Reshaping a nanobody against an ABM domain-containing protein

The surface that this nanobody came to cover on its target, an ABM domain-containing protein, consisted of a helix, a short loop and the strand that followed. All structures and changes in binding described here came from prediction, not measurement.

Target sequence: MITRYAIFEGEISDDQRHNFEAAVLQRLLPAVRKLPGLNSAAVSFARRRDPGAPGIVMFLVTTYPDLASVDVATQAPQRKAAQQVTDAIFAEFATCTIHHHVTETRELRR

Starting nanobody: QVQLVESGGGSVQAGGSLRLSCAASGSTQRPLAMAWFRQAPGKGREGVAVIYKGAYYADAVKGRFTISQDNAKNTLYLQMNSLKPEDTAMYYCAATFFVTSGEDLLSEDLYAYWGQGTQVTVSS

Predicted starting complex, target first:
């Protein structure tokens, strides 16, 4: 299983956090779920981190059957729509640097 | 809604100078990166200069153009010196509120917001 992590490093003021997270769930996640080739999409919002850890505000986590499916999703026109939604949310609530990691997920139990 | 408005374009003889301005409005946050692009007739749109933590330039304009910004006025500038006929183009202001690590800062795909452009014409 291939898992792609979009890692959002930045800052969100505490008084805007609830509204930011609602915008991500109501607007960004639905746009991401329209991408072709993916199995699933989820978002994880930061709640706690170790002292000295990077200031990551959220992880956008998508899963795919293989690396070719990742390329289909990232090259699709729906990716541009998701990017536009991201820019609109961040124009209102935050600015972030995004890192992407494409990983192989292996589960040893279950 | 985010709006970008360019000004300062015009006609000038080769060797002359122009200063372009771009006023940004309609957002709570300040853009993380702002850039100038240009499009000559019959050609694709190409990156000219970007401000993101520092200034970056296309090779064709290094040493002649200077990008700067006034954060208090939400205004981006492009000082264009030693202009050549090859600099004739429509000049666009562009902005984004996030940057993907490792992407080319002069790629138009990075920018979500665009102005309508201002024409620069450099005669021989």
């Amino acid at each position: 299983m291939i898992t792609r992590y979009a890692i959002f490093e930045g800052e969100i003021s505490d008084d805007q956090r609830h509204n930011f997270e609602a915008a991500v769930l109501q607007r960004l996640l639905p746009a991401v779920r329209k991408l072709p080739g993916l199995n699933s999409a989820a978002v994880s919002f930061a709640r706690r981190r170790d002292p000295g850890a990077p200031g990551i505000v959220m992880f956008l986590v998508t899963t795919y059957p293989d690396l070719a499916s990742v390329d289909v999703a990232t090259q699709a026109p729906q990716r541009k729509a998701a990017q536009q939604v991201t820019d609109a949310i961040f124009a209102e609530f935050a600015t972030c640097t995004i890192h992407h990691h494409v990983t192989e997920t292996r589960e040893l139990r279950r | 809604q985010v709006q970008l408005v360019e000004s300062g374009g015009g006609s000038v003889q080769a060797g002359g100078s122009l200063r372009l301005s771009c006023a940004a409005s309609g957002s709570t946050q300040r853009p993380l990166a702002m850039a100038w692009f240009r499009q000559a007739p019959g050609k694709g749109r190409e990156g000219v200069a970007v401000i993101y933590k520092g200034a970056y330039y296309a090779d064709a304009v290094k040493g002649r153009f200077t990008i700067s910004q006034d954060n208090a006025k939400n205004t981006l500038y492009l000082q264009m010196n030693s202009l050549k006929p090859e600099d004739t183009a429509m000049y666009y202001c562009a902005a984004t509120f996030f940057v993907t690590s490792g992407e080319d800062l002069l790629s138009e795909d990075l920018y979500a917001y665009w102005g309508q452009g201002t024409q620069v014409t450099v005669s021989s």

Residues were numbered sequentially along each chain, not by an antibody scheme, and every replacement was in the binder. Each design was made from and compared with the reference, the best design so far, initially the starting nanobody.

The first design combined L to W at position 32 in CDR1 with F to W at position 97 and A to T at position 112 in CDR3. The old contacts were unknown, since the starting nanobody could not be placed reliably on the target. With these replacements, the binder was expected to bind less tightly. Its placement stayed uncertain, leaving no contacts to explain why.

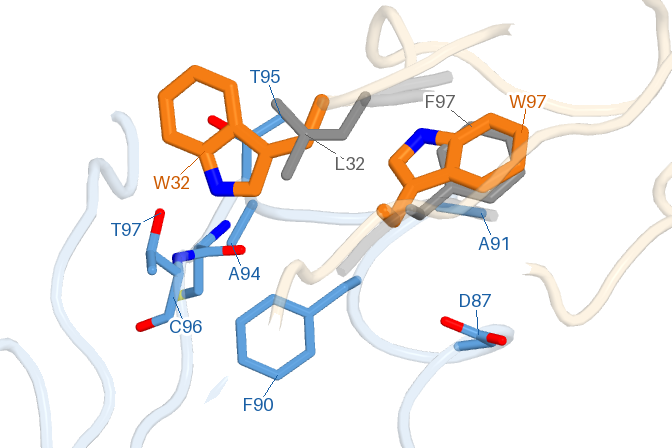
W at binder positions 32 and 97 near target F90, A91 and T95, with old side chains gray, new ones orange and target residues blue. Only one of the repeated predictions is pictured each time, with dashes for its possible hydrogen bonds; only those that persist from model to model count as bonds in the text.

Next came F to I at position 97. Predicted binding was lower. The smaller, branched side chain brought no dependable pose.

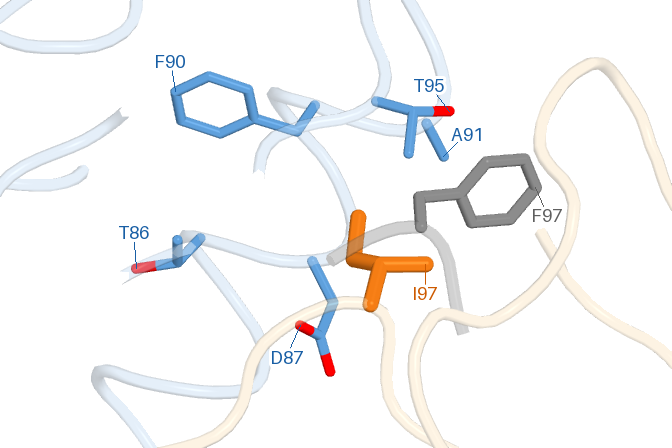
F to I at position 97, with target T86, D87 and F90.

With F to Y at position 97, which added a hydroxyl to the ring, the modelled association seemed to deteriorate. Again, no contacts could be trusted.

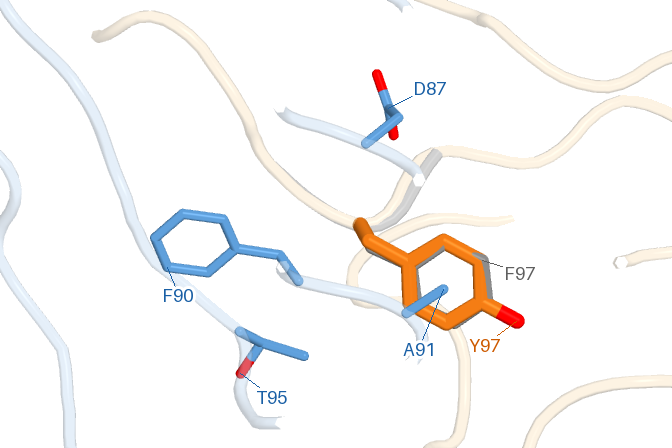
F to Y at position 97, with target D87, F90 and A91.

F to W at position 97 was then evaluated alone. The prediction was favorable, and this design became the reference. The binder now had a defined pose: W97 lay against target F90 and A91, and its backbone hydrogen-bonded to target D87 and the backbone of C96. The broad indole probably covered this nonpolar patch better than F, I or Y. By inference, one or both of its companions in the first design had cancelled the benefit.

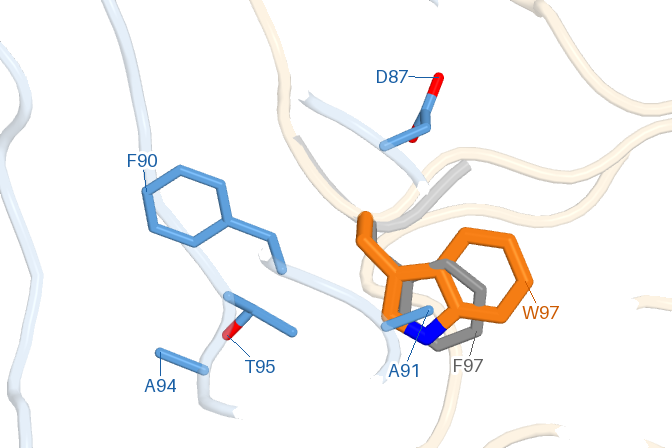
F to W at position 97, with target D87, F90 and A91.

Y to T at position 111 removed a CDR3 ring that only grazed target Q83. The binder was expected to bind more tightly, and T111 was kept. It hydrogen-bonded to target Q83 and rested against Q83 and Q84, suggesting that a short polar side chain fitted these helix glutamines better. Binder Y113 also reached target A88, although binder D109 and L110 lost backbone hydrogen bonds to target Q83.

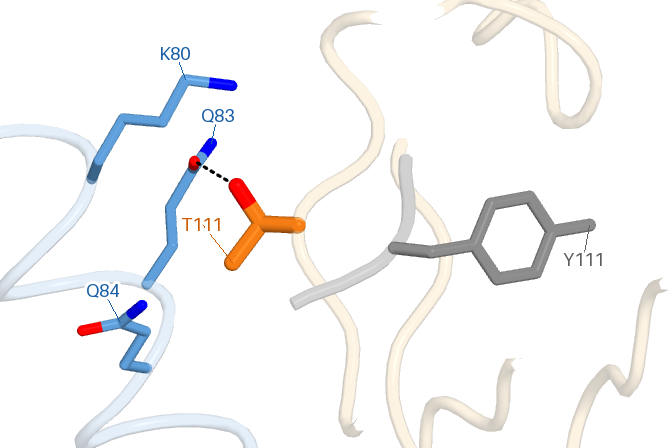
Y to T at position 111, with target K80, Q83 and Q84.

S to W at position 27 enlarged a CDR1 residue that sat against target A91. Computed binding was lower. W27 hardly reached that alanine, perhaps because the ring was too bulky to settle where serine had.

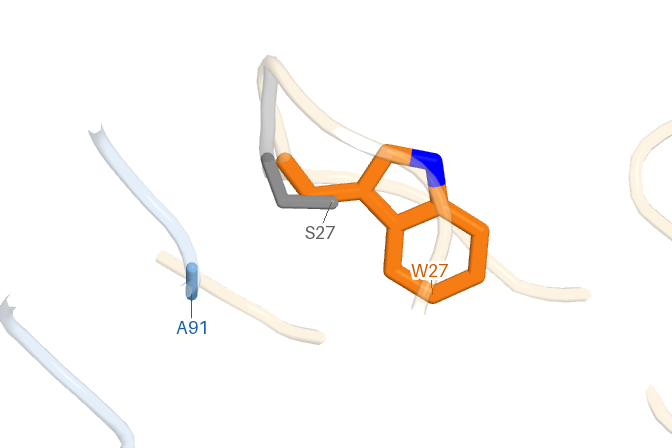
S to W at position 27, with target A91.

P to I at position 31 replaced a CDR1 proline that lightly brushed target T95. The predicted association deteriorated sharply. The pose became uncertain, so the proline may have mattered more for loop shape than for contact.

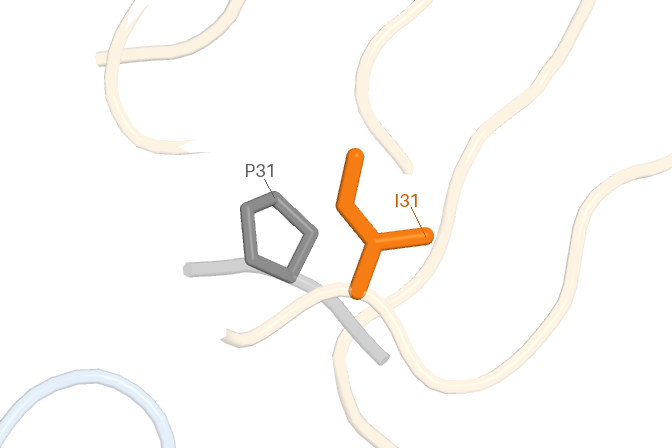
P to I at position 31, with no target residue near enough to draw.

L to I at position 32, F to I at position 98 and Y to F at position 113 were evaluated together. On the target, the leucine had touched T95, the phenylalanine Q83, T86, D87, C96 and I98, and the tyrosine D87 and A88. The computed call was favorable, and all three entered the reference. Binder I32 and F113 kept the same partners, while binder I98 exchanged target Q83 for F90, plausibly a better match for a hydrocarbon side chain. Binder D109 gained a salt bridge to target K80, and binder T111 lost its hold on target Q83. This design alone could not assign the credit.

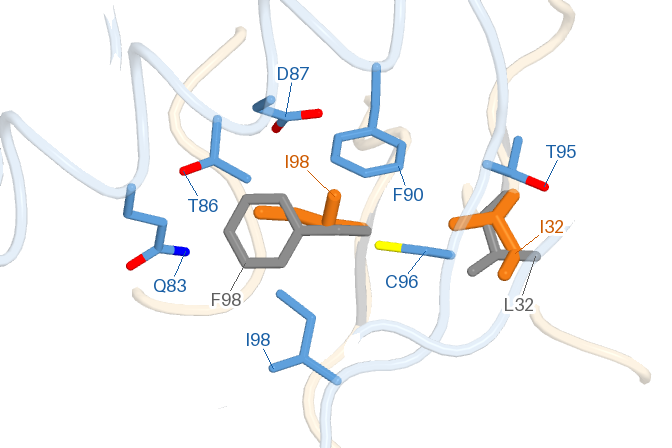
I at binder positions 32 and 98, with target F90, T95 and I98.

F to Y at position 113 restored the hydroxyl on the ring lying against target D87 and A88. The binder was expected to bind less tightly. Y113 made no consistent target contact here, which suggested that a plain phenyl ring sat better on this part of the helix.

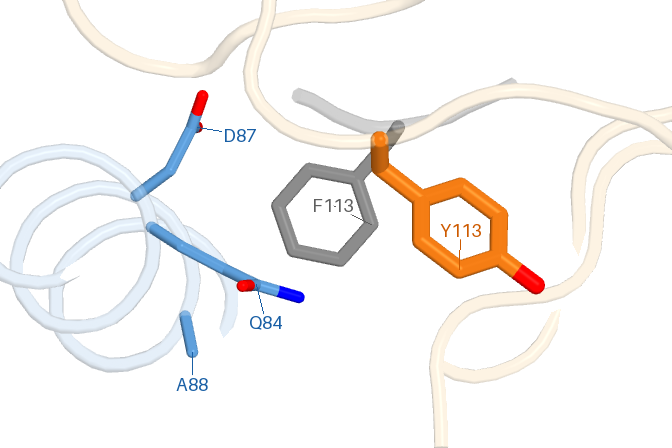
F to Y at position 113, with target Q84, D87 and A88.

P to D at position 31 put a charge where proline had skimmed target T95. Predicted binding was much lower, and no reliable pose remained. Since nonpolar and acidic substitutes fared alike, the likeliest loss was proline's restraint on the backbone.

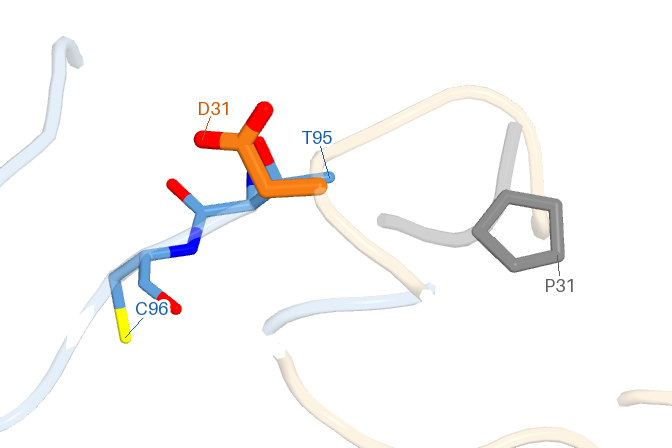
P to D at position 31, laid onto the reference pose, with target T95 and C96.

Another design joined R to P at position 30, Y to R at position 52 in CDR2 and F to L at position 113. Binder R30 and Y52 had only brushed target T95 and T97, respectively, while F113 lay on target D87 and A88. The modelled association seemed to deteriorate greatly. P30 and R52 remained marginal contacts, and L113 merely grazed target D87. Losing the ring's packing may have contributed, but the three effects could not be separated.

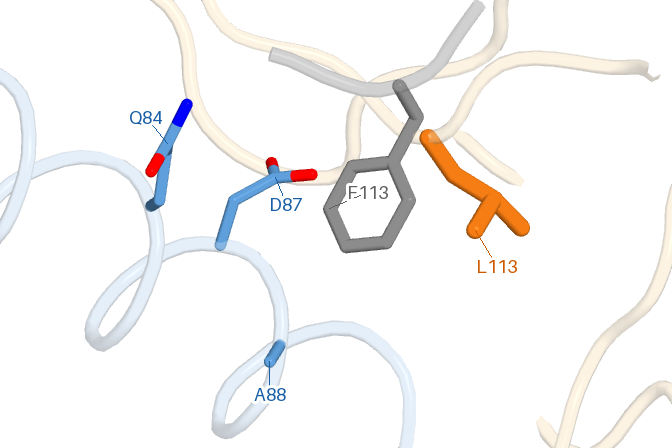
F to L at position 113, with target Q84, D87 and A88.

I to P at position 98 changed the residue bridging the target's helix (T86, D87, F90) and strand (C96, I98). The prediction was strongly unfavorable. The binder could no longer be placed with confidence. Proline probably removed packing and distorted the backbone beside binder W97, which paired with the target strand.

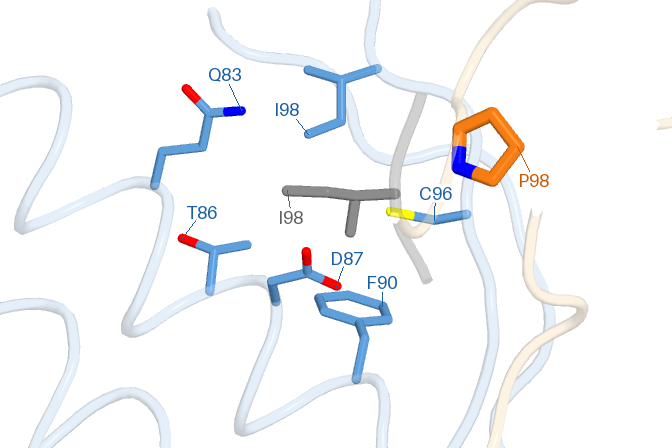
I to P at position 98, laid onto the reference pose, with target T86, F90 and C96.

T to I at position 100 altered a CDR3 residue in faint contact with target I98 and H100. The binder was expected to bind much more tightly, and this became the reference. Binder I100 pressed against target H100, probably because it kept threonine's strand-friendly branching while offering the histidine ring more nonpolar surface. Binder S27, D109 and T111 gained hydrogen bonds to target A91, K80 and Q83, respectively, although the salt bridge to K80 disappeared.

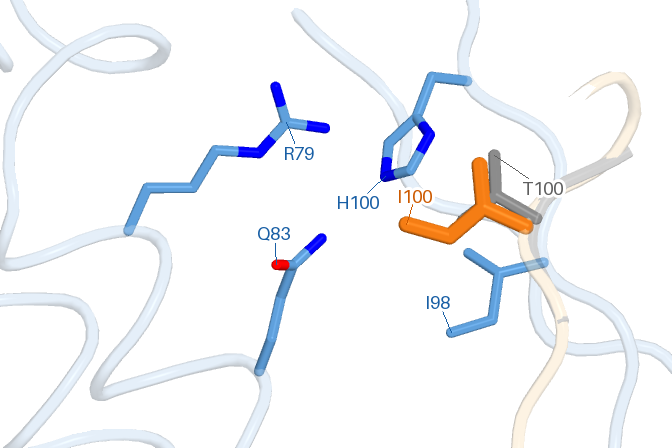
T to I at position 100, with target I98 and H100.

I to H at position 32, I to Y at position 98 and F to M at position 113 came together. The old residues had touched target T95, the seam between helix and strand, and target D87 and A88, respectively. Computed binding was far lower. H32 added a hydrogen bond to target T97, but Y98 traded target F90 for Q83, and M113 scarcely met target D87. The new hydrogen bond apparently could not repay the lost packing.

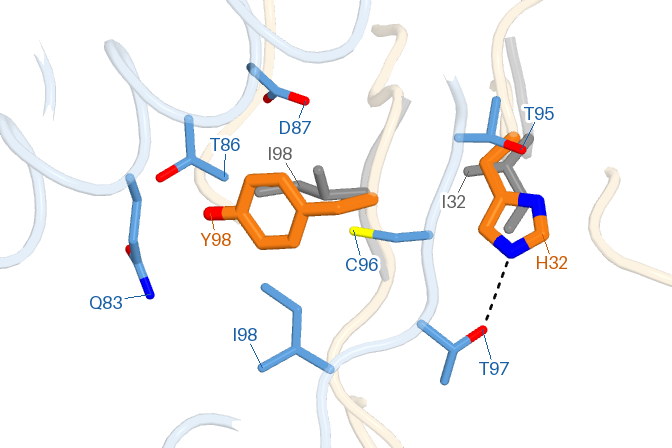
H at binder position 32 and Y at 98, with target Q83, T95 and T97.

I to Y at position 98 was then tried alone, replacing the isoleucine whose partners included target F90. The predicted association deteriorated. Like the original phenylalanine, tyrosine reached target Q83 instead of F90, suggesting that aromatic rings fitted this seam less well. The loss was smaller than in the preceding design, so the other replacements there had probably added harm.

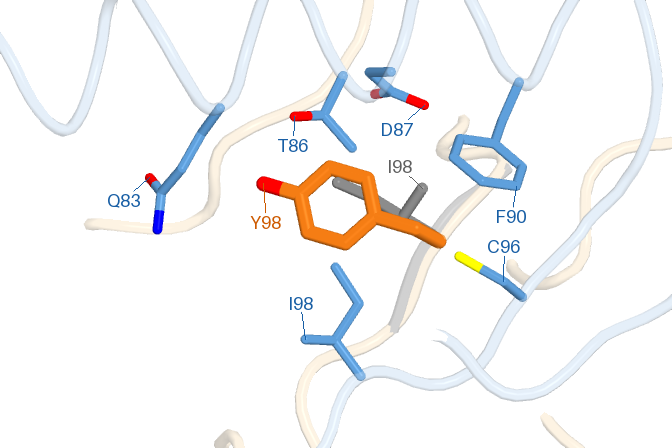
I to Y at position 98, with target Q83, F90 and C96.

A to R at position 112 lengthened a residue that just reached target D87. The computed call was unfavorable. R112 only skimmed target Q84 and D87 and formed no salt bridge, so its charge and flexibility may have carried a cost with little return.

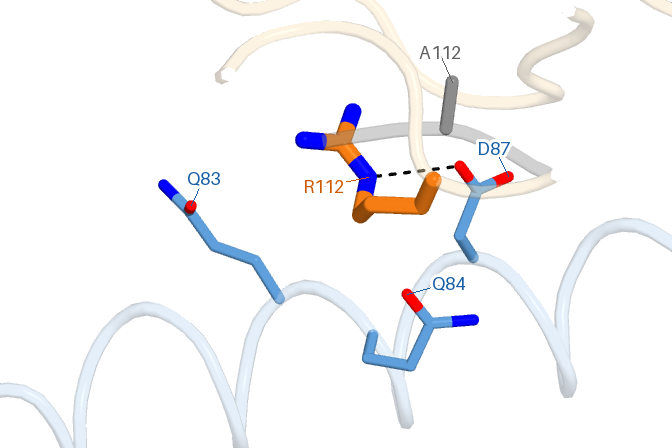
A to R at position 112, with target Q83, Q84 and D87.

S to M at position 27, I to E at position 32 and I to H at position 100 were combined. The serine had hydrogen-bonded to the backbone of target A91, and the isoleucines had rested on target T95 and H100. The binder was expected to bind far less tightly. No trustworthy pose emerged, perhaps because several contacts were disturbed at once.

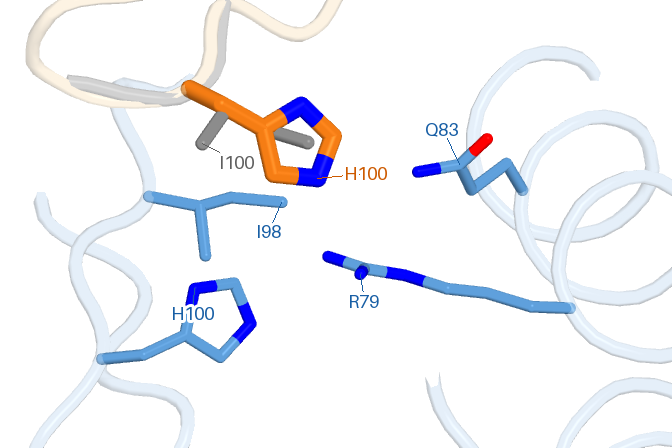
I to H at position 100, with target R79, I98 and H100.

F to T at position 113 removed the ring covering target D87 and A88. Predicted binding was lower. T113 kept only a glancing contact with target D87 and was probably too short to reach A88.

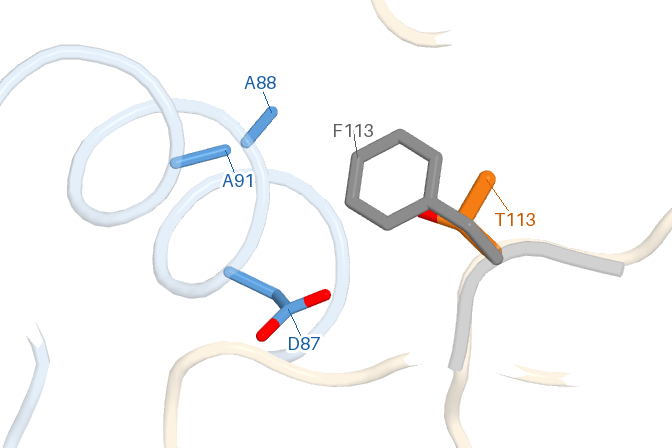
F to T at position 113, with target D87, A88 and A91.

The best design overall carried I32, W97, I98, I100, T111 and F113. It had a confidently modelled interface and was predicted to bind far better than the starting nanobody.

Final sequence: QVQLVESGGGSVQAGGSLRLSCAASGSTQRPIAMAWFRQAPGKGREGVAVIYKGAYYADAVKGRFTISQDNAKNTLYLQMNSLKPEDTAMYYCAATWIVISGEDLLSEDLTAFWGQGTQVTVSS

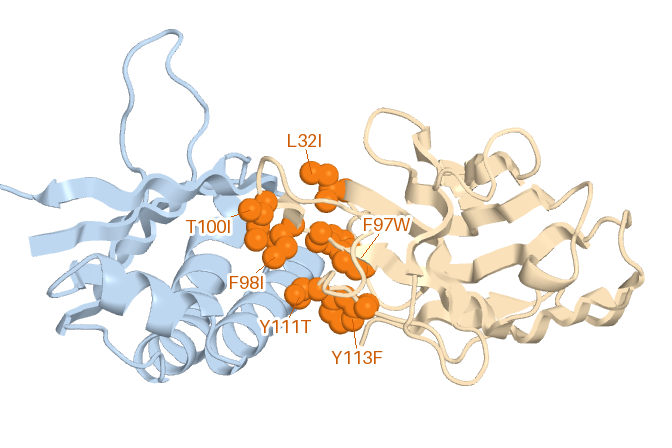
The final complex, with the target pale blue, the binder pale orange and side chains that differ from the start as orange spheres.

The predictions favored a CDR3 whose backbone, at positions 97, 99 and 101, paired with the target strand at C96 and I98. Along that stretch, they preferred tryptophan at 97 over target F90 and A91, isoleucine at 98 between helix and strand, and isoleucine at 100 against target H100. On the helix, they favored small, polar threonine at 111 for target Q83 and Q84, and phenylalanine at 113 for target D87 and A88. CDR1 fared best with serine at 27 and proline at 31, while isoleucine at 32 lay on target T95 but was never tested alone. The predictions argued against losing that proline, and against tryptophan at 27, proline or tyrosine at 98, arginine at 112, and tyrosine or threonine at 113.